Antibody variants against the chaperone NapD

A tyrosine on a strand near the C terminus of NapD, a chaperone from Colwelliaceae, lay at the heart of the site covered by this antibody Fv. The heavy chain followed that strand, while the light chain reached across to neighbouring valines and a polar loop.

Target sequence: MTSETTKQAEFHVASFVAQITPTCEDEFKDLITAIPGAEVHAISETGKIVFTIEATQQYIIGNYIDTIKSNTGLLTLAPVYHQYITEE

Starting design: VH: EVQLVQSGAEVKKPGSSVKVSCKASGGSFRFMTISWVRQAPGQGLEWMGAIVIIYDLTNYAQKFQGRVTITADESTSTAYMELSSLRSEDTAVYYCARALGPSGWFGYWGQGTLVTVSS VL: NFMLTQPHSVSESPGKTVTISCTRSSGSITLGPVQWYQQRPGSAPTTVIYENNKRPSGVPDRFSGSIDSSSNSASLTISGLKTEDEADYYCQSFDVDNIAQVFGGGTKLTVL

Computed backbone of the complex, before any changes:
């Protein structure tokens, strides 16, 4: 245990593009909307969904992504960007 | 005050490769997303690809797929773009840029690196 | 892939207002937020509008952005033109289907 404890506000935003089975789009939107700090931004005409996850820790995003990957309607999931902010 | 500082200009022969560096400062490099954008003389901006550093994951423009490799070295806070099989039409200024926000807008740009491909 | 089409050039007098269009060739303009970049000769681009209509810190409010779904286009509007606004302007948006960023062809603004 070598990390220093600091009261530094961490804020992570990651963006993803998911391709999902066409009949599962509404279910997938509901899945994302239920995740604290997540938001759906766009749905393409080919069934791809752009969403973000915000969290105070990187691993929280990772855990949500692991859950999303287990969804049976998910065909592909690609990260698009990640941003980290410490100055609040 | 993120800064992106690129390597110097290069002159290359057709058929060779070039590797341009982009050193980031003033932020947590691991959590950055770095894009590469080029501009041929008198022409517009052209996106080449990006790396999401924390995931070690790249997305490339279809035009450059198979010729471009984007990497990052966390120990030096440096991203790299390597373009192989160079042709004269690859003569351009190559920029690195940091993507921000959900839209991925480019809030920070490197100064540009001129790569000239000539025989 | 879609294309973003901009006029090749526009010109207008100091103090006047100019609008630069950016038309998306396929799929809705609303599928990805539109950014606008200014580039002066010999310099890297800088952002003047992000996420359709937002300005980065330091960009004057005479720069504004808008979306018109009916024409499937975005617009950059610069009011109170100054000679320093003479530059190339590029729109940009994200291509969700190809996971790629797309730039418009660029517009040269001349301030006469």
């Amino acid at each position: 245990m070598t990390s220093e404890t600091t009261k530094q506000a961490e804020f992570h935003v990651a963006s993803f593009v998911a391709q999902i089975t066409p009949t599962c789009e509404d279910e997938f939107k509901d899945l994302i909307t239920a995740i604290p700090g997540a938001e759906v931004h766009a749905i393409s005409e080919t069934g791809k969904i752009v969403f973000t996850i915000e969290a105070t820790q990187q691993y929280i995003i990772g855990n949500y992504i692991d859950t999303i990957k287990s969804n049976t309607g998910l065909l592909t999931l690609a990260p698009v960007y990640h941003q980290y902010i410490t100055e609040e | 005050e993120v800064q992106l500082v690129q390597s110097g200009a290069e002159v290359k022969k057709p058929g060779s490769s070039v590797k341009v560096s982009c050193k980031a400062s003033g932020g947590s490099f691991r959590f950055m997303t770095i894009s590469w954008v080029r501009q041929a003389p008198g022409q517009g901006l052209e996106w080449m690809g990006a790396i999401v550093i924390i995931y070690d994951l790249t997305n490339y423009a279809q035009k450059f797929q198979g010729r471009v490799t984007i990497t990052a070295d966390e120990s030096t806070s440096t991203a790299y773009m390597e373009l192989s099989s160079l042709r004269s039409e690859d003569t351009a200024v190559y920029y690195c840029a940091r993507a921000l926000g959900p839209s991925g807008w480019f809030g920070y740009w490197g100064q540009g690196t001129l790569v000239t491909v000539s025989s | 892939n879609f294309m973003l089409t901009q006029p090749h050039s526009v010109s207008e007098s100091p103090g006047k207002t100019v609008t630069i269009s950016c038309t998306r060739s396929s799929g809705s303009i609303t599928l990805g937020p539109v950014q606008w970049y200014q580039q002066r000769p010999g310099s890297a681009p800088t952002t003047v509008i992000y996420e359709n209509n937002k300005r980065p810190s330091g960009v004057p409010d005479r720069f504004s952005g808008s979306i018109d779904s009916s024409s499937n286009s975005a617009s950059l509007t610069i009011s109170g033109l100054k000679t320093e606004d003479e530059a190339d302007y590029y729109c940009q948006s994200f291509d969700v289907d190809n996971i790629a960023q797309v730039f418009g062809g660029g517009t040269k603004l001349t301030v006469l």

All structures and shifts in binding described here were predicted by a computational model, not measured. The prefixes H: and L: mark the antibody's heavy and light chains, unprefixed residues belong to NapD, and numbering is sequential along each chain. Each step was compared with its parent, the best design up to that point.

The first step combined H:p.Leu100His and L:p.Phe94His. H:Leu100, in CDR-H3, had only grazed Gln83, whereas L:Phe94, in CDR-L3, had rested against Val17 and Val80. The variant ranked far lower and could not be placed reliably on the target. A polar histidine may suit those valines poorly, but either change could have been responsible.

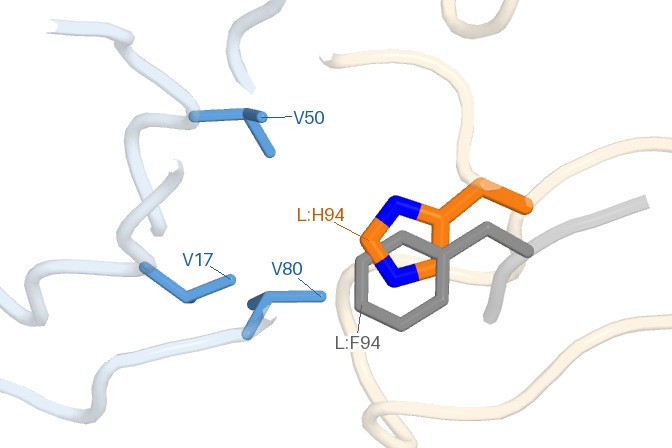
L:p.Phe94His is shown with the old side chain in gray, the new one in orange, and target residues Val17, Val50 and Val80 in blue. Throughout, dashed lines are the polar contacts of just the one model drawn; the text counts only contacts that most of the models share.

Next, H:p.Leu57Ser replaced a CDR-H2 leucine that lay against Pro79. This design ranked far higher and became the parent. Serine still touched Pro79, so the contacts did not explain the gain. Perhaps a small polar side chain fitted more comfortably there.

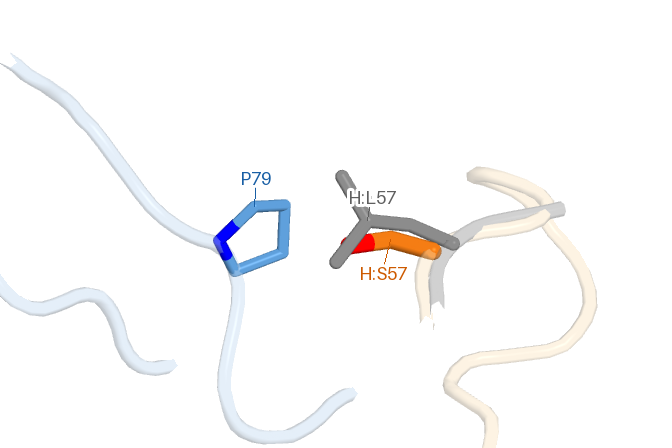
H:p.Leu57Ser is shown beside Pro79.

The third step paired H:p.Phe31Leu with L:p.Phe94Tyr. In CDR-H1, H:Phe31 had nestled among His12, Gln58, His82 and Tyr84, while L:Phe94 had covered its two valines. The pair ranked far below the parent, and no dependable binding pose emerged. Losing one ring or pushing a hydroxyl toward the valines might have been costly, but the effects could not be separated.

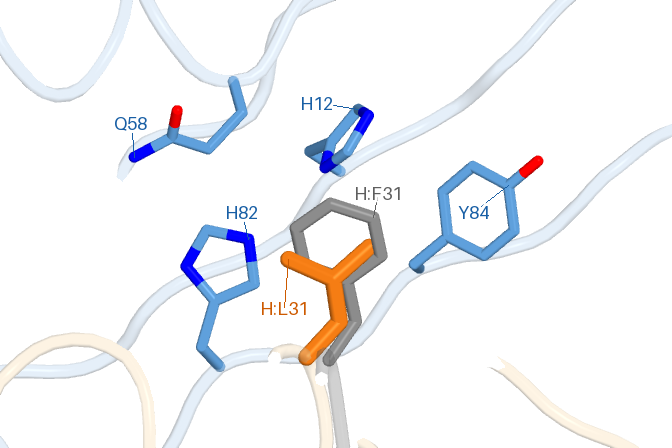
H:p.Phe31Leu appears among His12, Gln58, His82 and Tyr84.

H:p.Phe31Pro then removed the same CDR-H1 ring, alongside H:p.Arg98Glu at a CDR-H3 position that had scarcely reached Gln83. The ranking was about level, and the parent stayed. Proline met Gln83 and Tyr84, and the glutamate formed a hydrogen bond to Gln83 while the backbone of H:Gly101 lost its own. The new contacts may have offset the lost ones, so the ring was not essential in this combination.

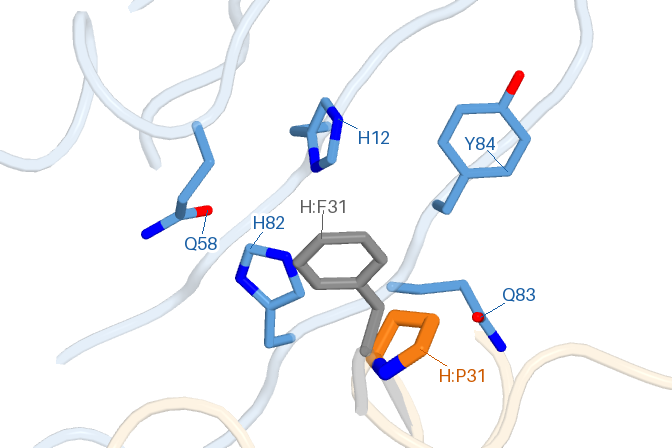
H:p.Phe31Pro is drawn with His12, Gln58, His82, Gln83 and Tyr84.

Further along CDR-H3, H:p.Pro102Ile altered a residue in faint contact with Val13, Ser15, Thr52 and Tyr81. It ranked much like the parent and was not kept. Isoleucine leaned on His41 and its backbone hydrogen-bonded to Tyr81, gains possibly cancelled by losing proline's rigidity.

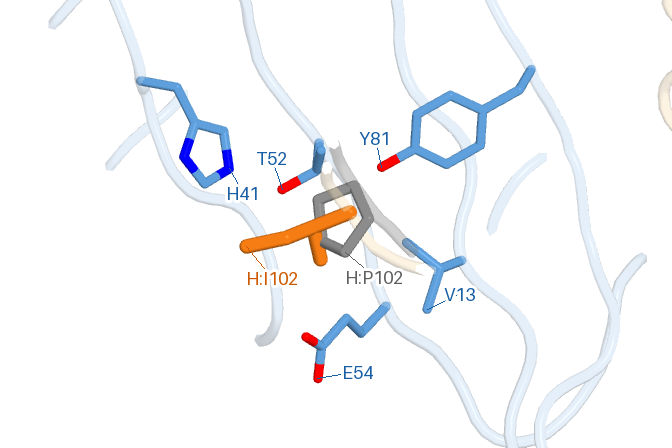
H:p.Pro102Ile is shown with Val13, His41, Thr52, Glu54 and Tyr81.

The sixth step was L:p.Asp97Ala in CDR-L3. The aspartate had sat against Thr46 and hydrogen-bonded to both Ser44 and Thr46, with a further bond from its backbone to Lys48. Alanine ranked lower. Only the backbone bond survived, suggesting that the carboxylate was a useful partner for the two target hydroxyls.

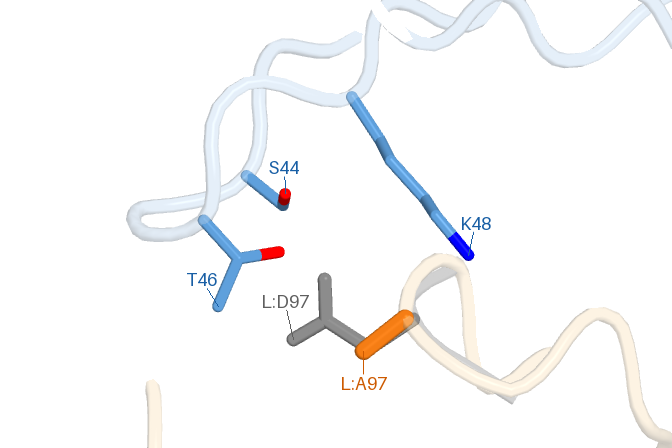
L:p.Asp97Ala appears beside Ser44, Thr46 and Lys48.

In CDR-H2, H:p.Ile54Phe enlarged a side chain that touched Gln58 and His82. The ranking hardly moved, and the parent was retained. Phenylalanine kept only the Gln58 contact, so its extra bulk apparently found nothing more to grip.

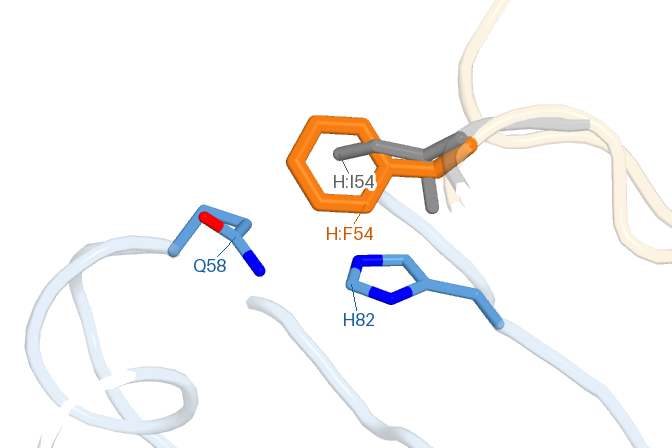
H:p.Ile54Phe is drawn with Gln58 and His82.

Next door, H:p.Tyr55Leu replaced a tyrosine that, in this parent, contacted Phe16, Pro79 and His82 and hydrogen-bonded to that histidine. The result ranked below the parent. Leucine held on to Pro79 alone. It probably lacked the reach of the aromatic ring, and it had no hydroxyl to offer His82.

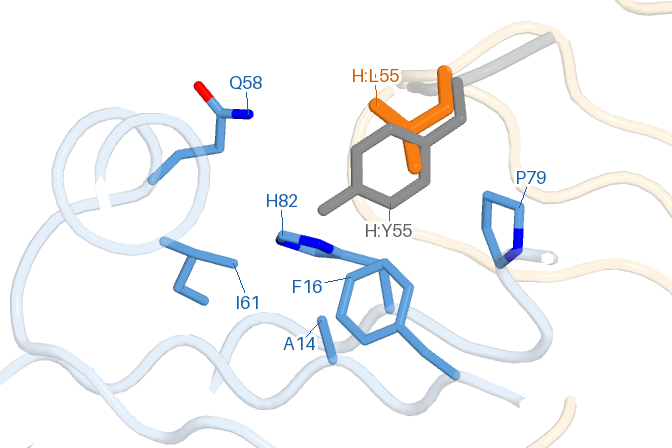
H:p.Tyr55Leu is shown amid target residues including Phe16, Pro79 and His82.

The ninth step joined H:p.Gly101Arg to L:p.Phe94Val. The glycine's backbone had bonded to Tyr81 and Gln83, and the phenylalanine had spanned Val17 and Val80. Together the changes ranked lower. Arginine kept only the Tyr81 bond, valine made no lasting contact, and H:Val52 slipped off Pro79. Neighbouring CDR-H3 residues gained contacts with Tyr81 and Thr52, apparently too little to compensate. Uncovering the target's valines was a plausible cost, though it was not tested alone.

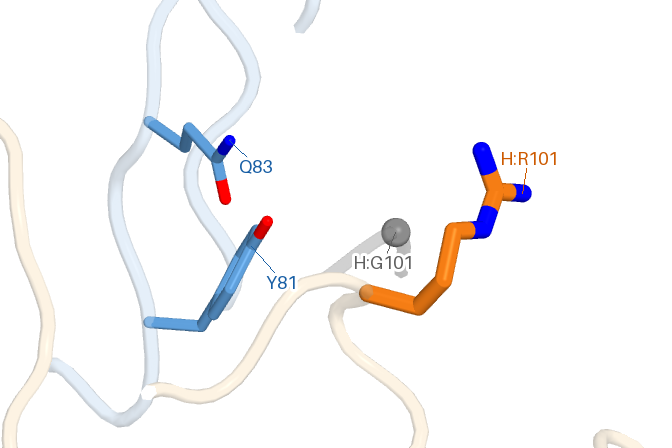
H:p.Gly101Arg appears with Tyr81 and Gln83.

H:p.Gly104Met added a side chain at a CDR-H3 position that had no persistent contact with NapD. It ranked higher and was carried forward with H:Ser57. Methionine settled against Val80 and Tyr81, although H:Val52 lost touch with Pro79. The flexible, nonpolar chain likely covered surface that glycine had left open.

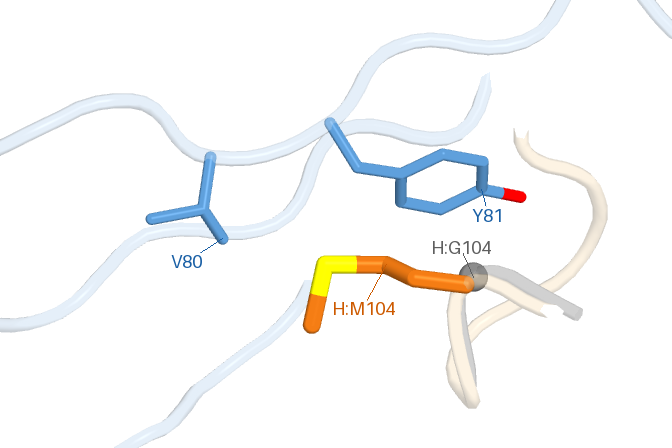
H:p.Gly104Met is shown beside Val80 and Tyr81.

On this parent, H:p.Phe31Leu was combined with H:p.Ile54Val. Both original residues had touched Gln58 and His82, and the phenylalanine also met His12 and Tyr84. This variant ranked far lower. Leucine lost Gln58, while valine kept both its partners. Shrinking two side chains on one patch may have loosened the fit more than that small loss suggested, but neither change could be singled out.

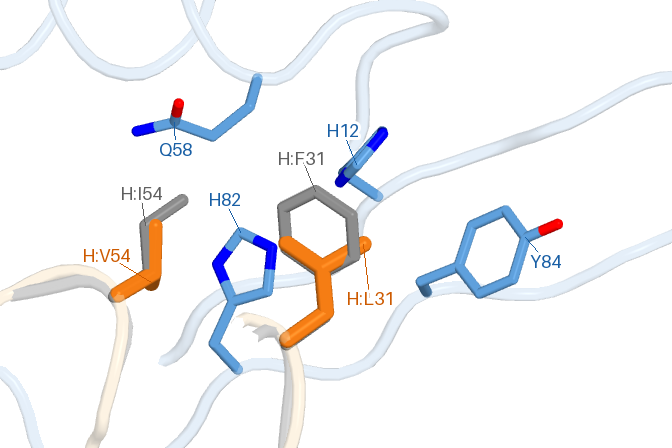
H:p.Phe31Leu and H:p.Ile54Val are drawn with His12, Gln58, His82 and Tyr84.

The twelfth step brought H:p.Ala99Ile in CDR-H3 and L:p.Val96Ile in CDR-L3. The alanine had just brushed Tyr81, and the valine had lain against Ser44, Lys48 and Val50. Ranking above the parent, this design replaced it. H:Ile99 now pressed on Tyr81, and L:Ile96 added Val17 to the valine's partners. Elsewhere, H:Val52 gained contact with Pro79, H:Tyr55 with Phe16 and H:Leu100 with Gln83, while H:Gly101 lost its bond to Tyr81. Fuller nonpolar packing probably helped, with the credit belonging to the pair.

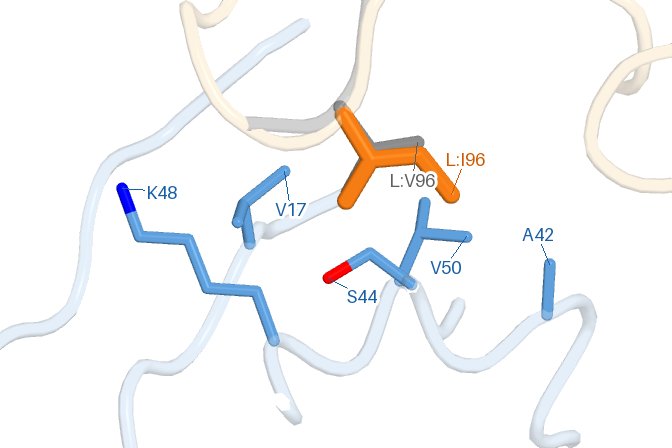
L:p.Val96Ile appears among Val17, Ala42, Ser44, Lys48 and Val50.

Back in CDR-H2, H:p.Val52Tyr changed a residue seated on Pro79, Val80 and Tyr81. Tyrosine ranked far lower. It touched the same residues, and H:Gly101 regained its bond to Tyr81, but H:Thr33 came away from Tyr81, H:Leu100 left Gln83, and H:Asn59 lost its bond to Pro79. The large ring seemed to wedge its neighbours off the strand.

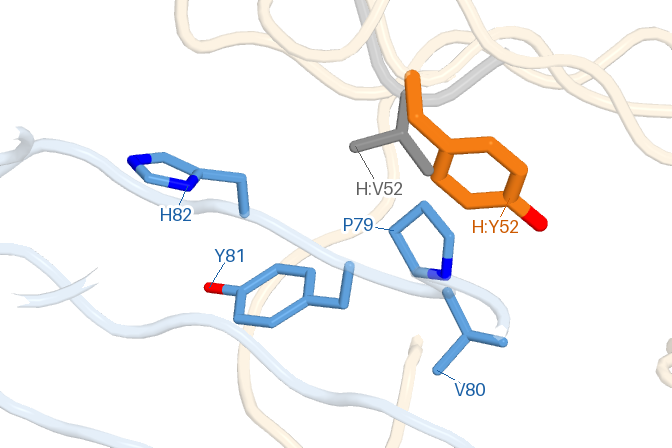
H:p.Val52Tyr is shown with Pro79, Val80, Tyr81 and His82.

Another step coupled L:p.Leu31Tyr in CDR-L1 with L:p.Ile99Glu in CDR-L3. The leucine had skimmed Ala42 and Ile43, and the isoleucine had rested on Val17. The combination fell far below the parent in rank. Tyrosine reached Glu45, and glutamate formed a salt bridge with Lys48 while staying on Val17. However, L:Ile96 lost Lys48, H:Leu100 lost Gln83, and the H:Asn59 bond disappeared. Placing a charge against valine may have cost more than the salt bridge returned, though the tyrosine could also have contributed.

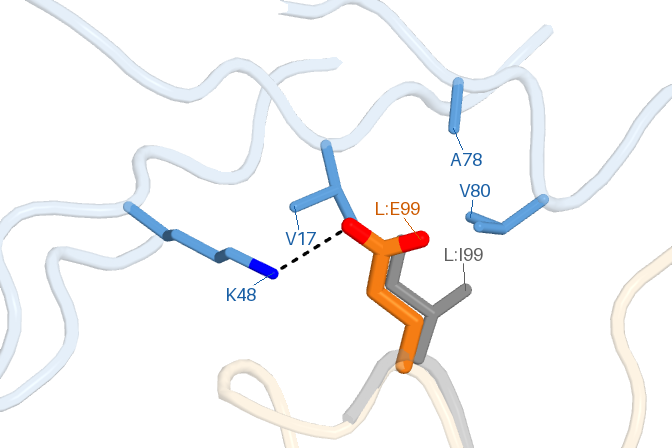
L:p.Ile99Glu is drawn with Val17, Lys48, Ala78 and Val80.

H:p.Asn59Trp replaced the CDR-H2 asparagine that hydrogen-bonded to the backbone of Pro79. It ranked lower than the parent. Tryptophan preserved that bond and reached Ala78, and H:Gly101 bonded to Tyr81 again. Yet H:Val52 lost Pro79, H:Tyr55 lost Phe16 and L:Ile96 lost Lys48, suggesting that the added bulk disturbed the surrounding fit.

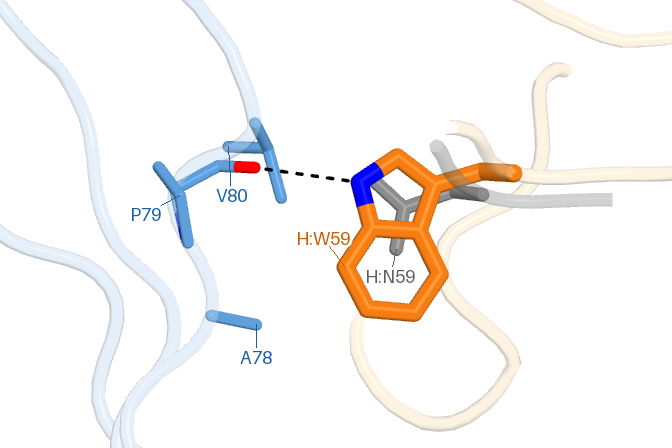
H:p.Asn59Trp appears beside Ala78, Pro79 and Val80.

The best design overall came from the twelfth step and carried H:p.Leu57Ser, H:p.Ala99Ile, H:p.Gly104Met and L:p.Val96Ile. It ranked far higher than the start, and its interface was predicted with confidence.

Final design: VH: EVQLVQSGAEVKKPGSSVKVSCKASGGSFRFMTISWVRQAPGQGLEWMGAIVIIYDSTNYAQKFQGRVTITADESTSTAYMELSSLRSEDTAVYYCARILGPSMWFGYWGQGTLVTVSS VL: NFMLTQPHSVSESPGKTVTISCTRSSGSITLGPVQWYQQRPGSAPTTVIYENNKRPSGVPDRFSGSIDSSSNSASLTISGLKTEDEADYYCQSFDIDNIAQVFGGGTKLTVL

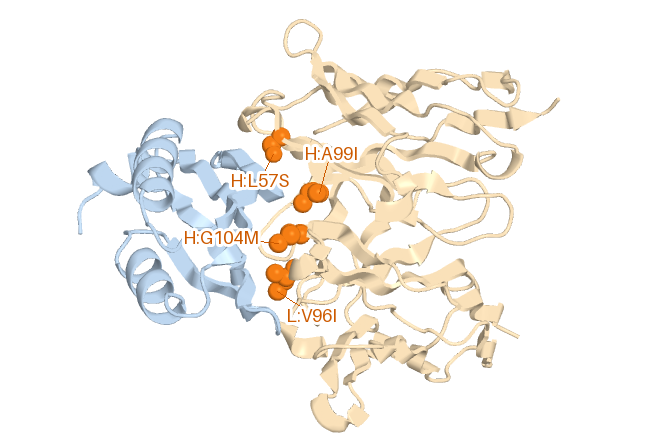
The final complex shows NapD in pale blue and the antibody in pale orange, with side chains that differ from the start as orange spheres.

Against NapD, the predictions favored close nonpolar packing around Val17, Val80 and Tyr81: methionine at H:104, isoleucines at H:99 and L:96 taken together, and the retained L:Phe94 and L:Ile99, which were only ever changed alongside other residues. Around His82 they favored tyrosine at H:55 and, less conclusively, H:Phe31 with H:Ile54. Beside Pro79 they preferred the compact H:Val52, H:Ser57 and H:Asn59. Hydrogen bonds completed the interface, from H:Thr33 and H:Asn59 to the strand's backbone and from L:Asp97 to Ser44 and Thr46. The predictions argued against large rings at H:52 or H:59, stripping the carboxylate from L:97, and trimming H:31 and H:54 together. More tentatively, they discouraged polar or charged groups against the target's valines.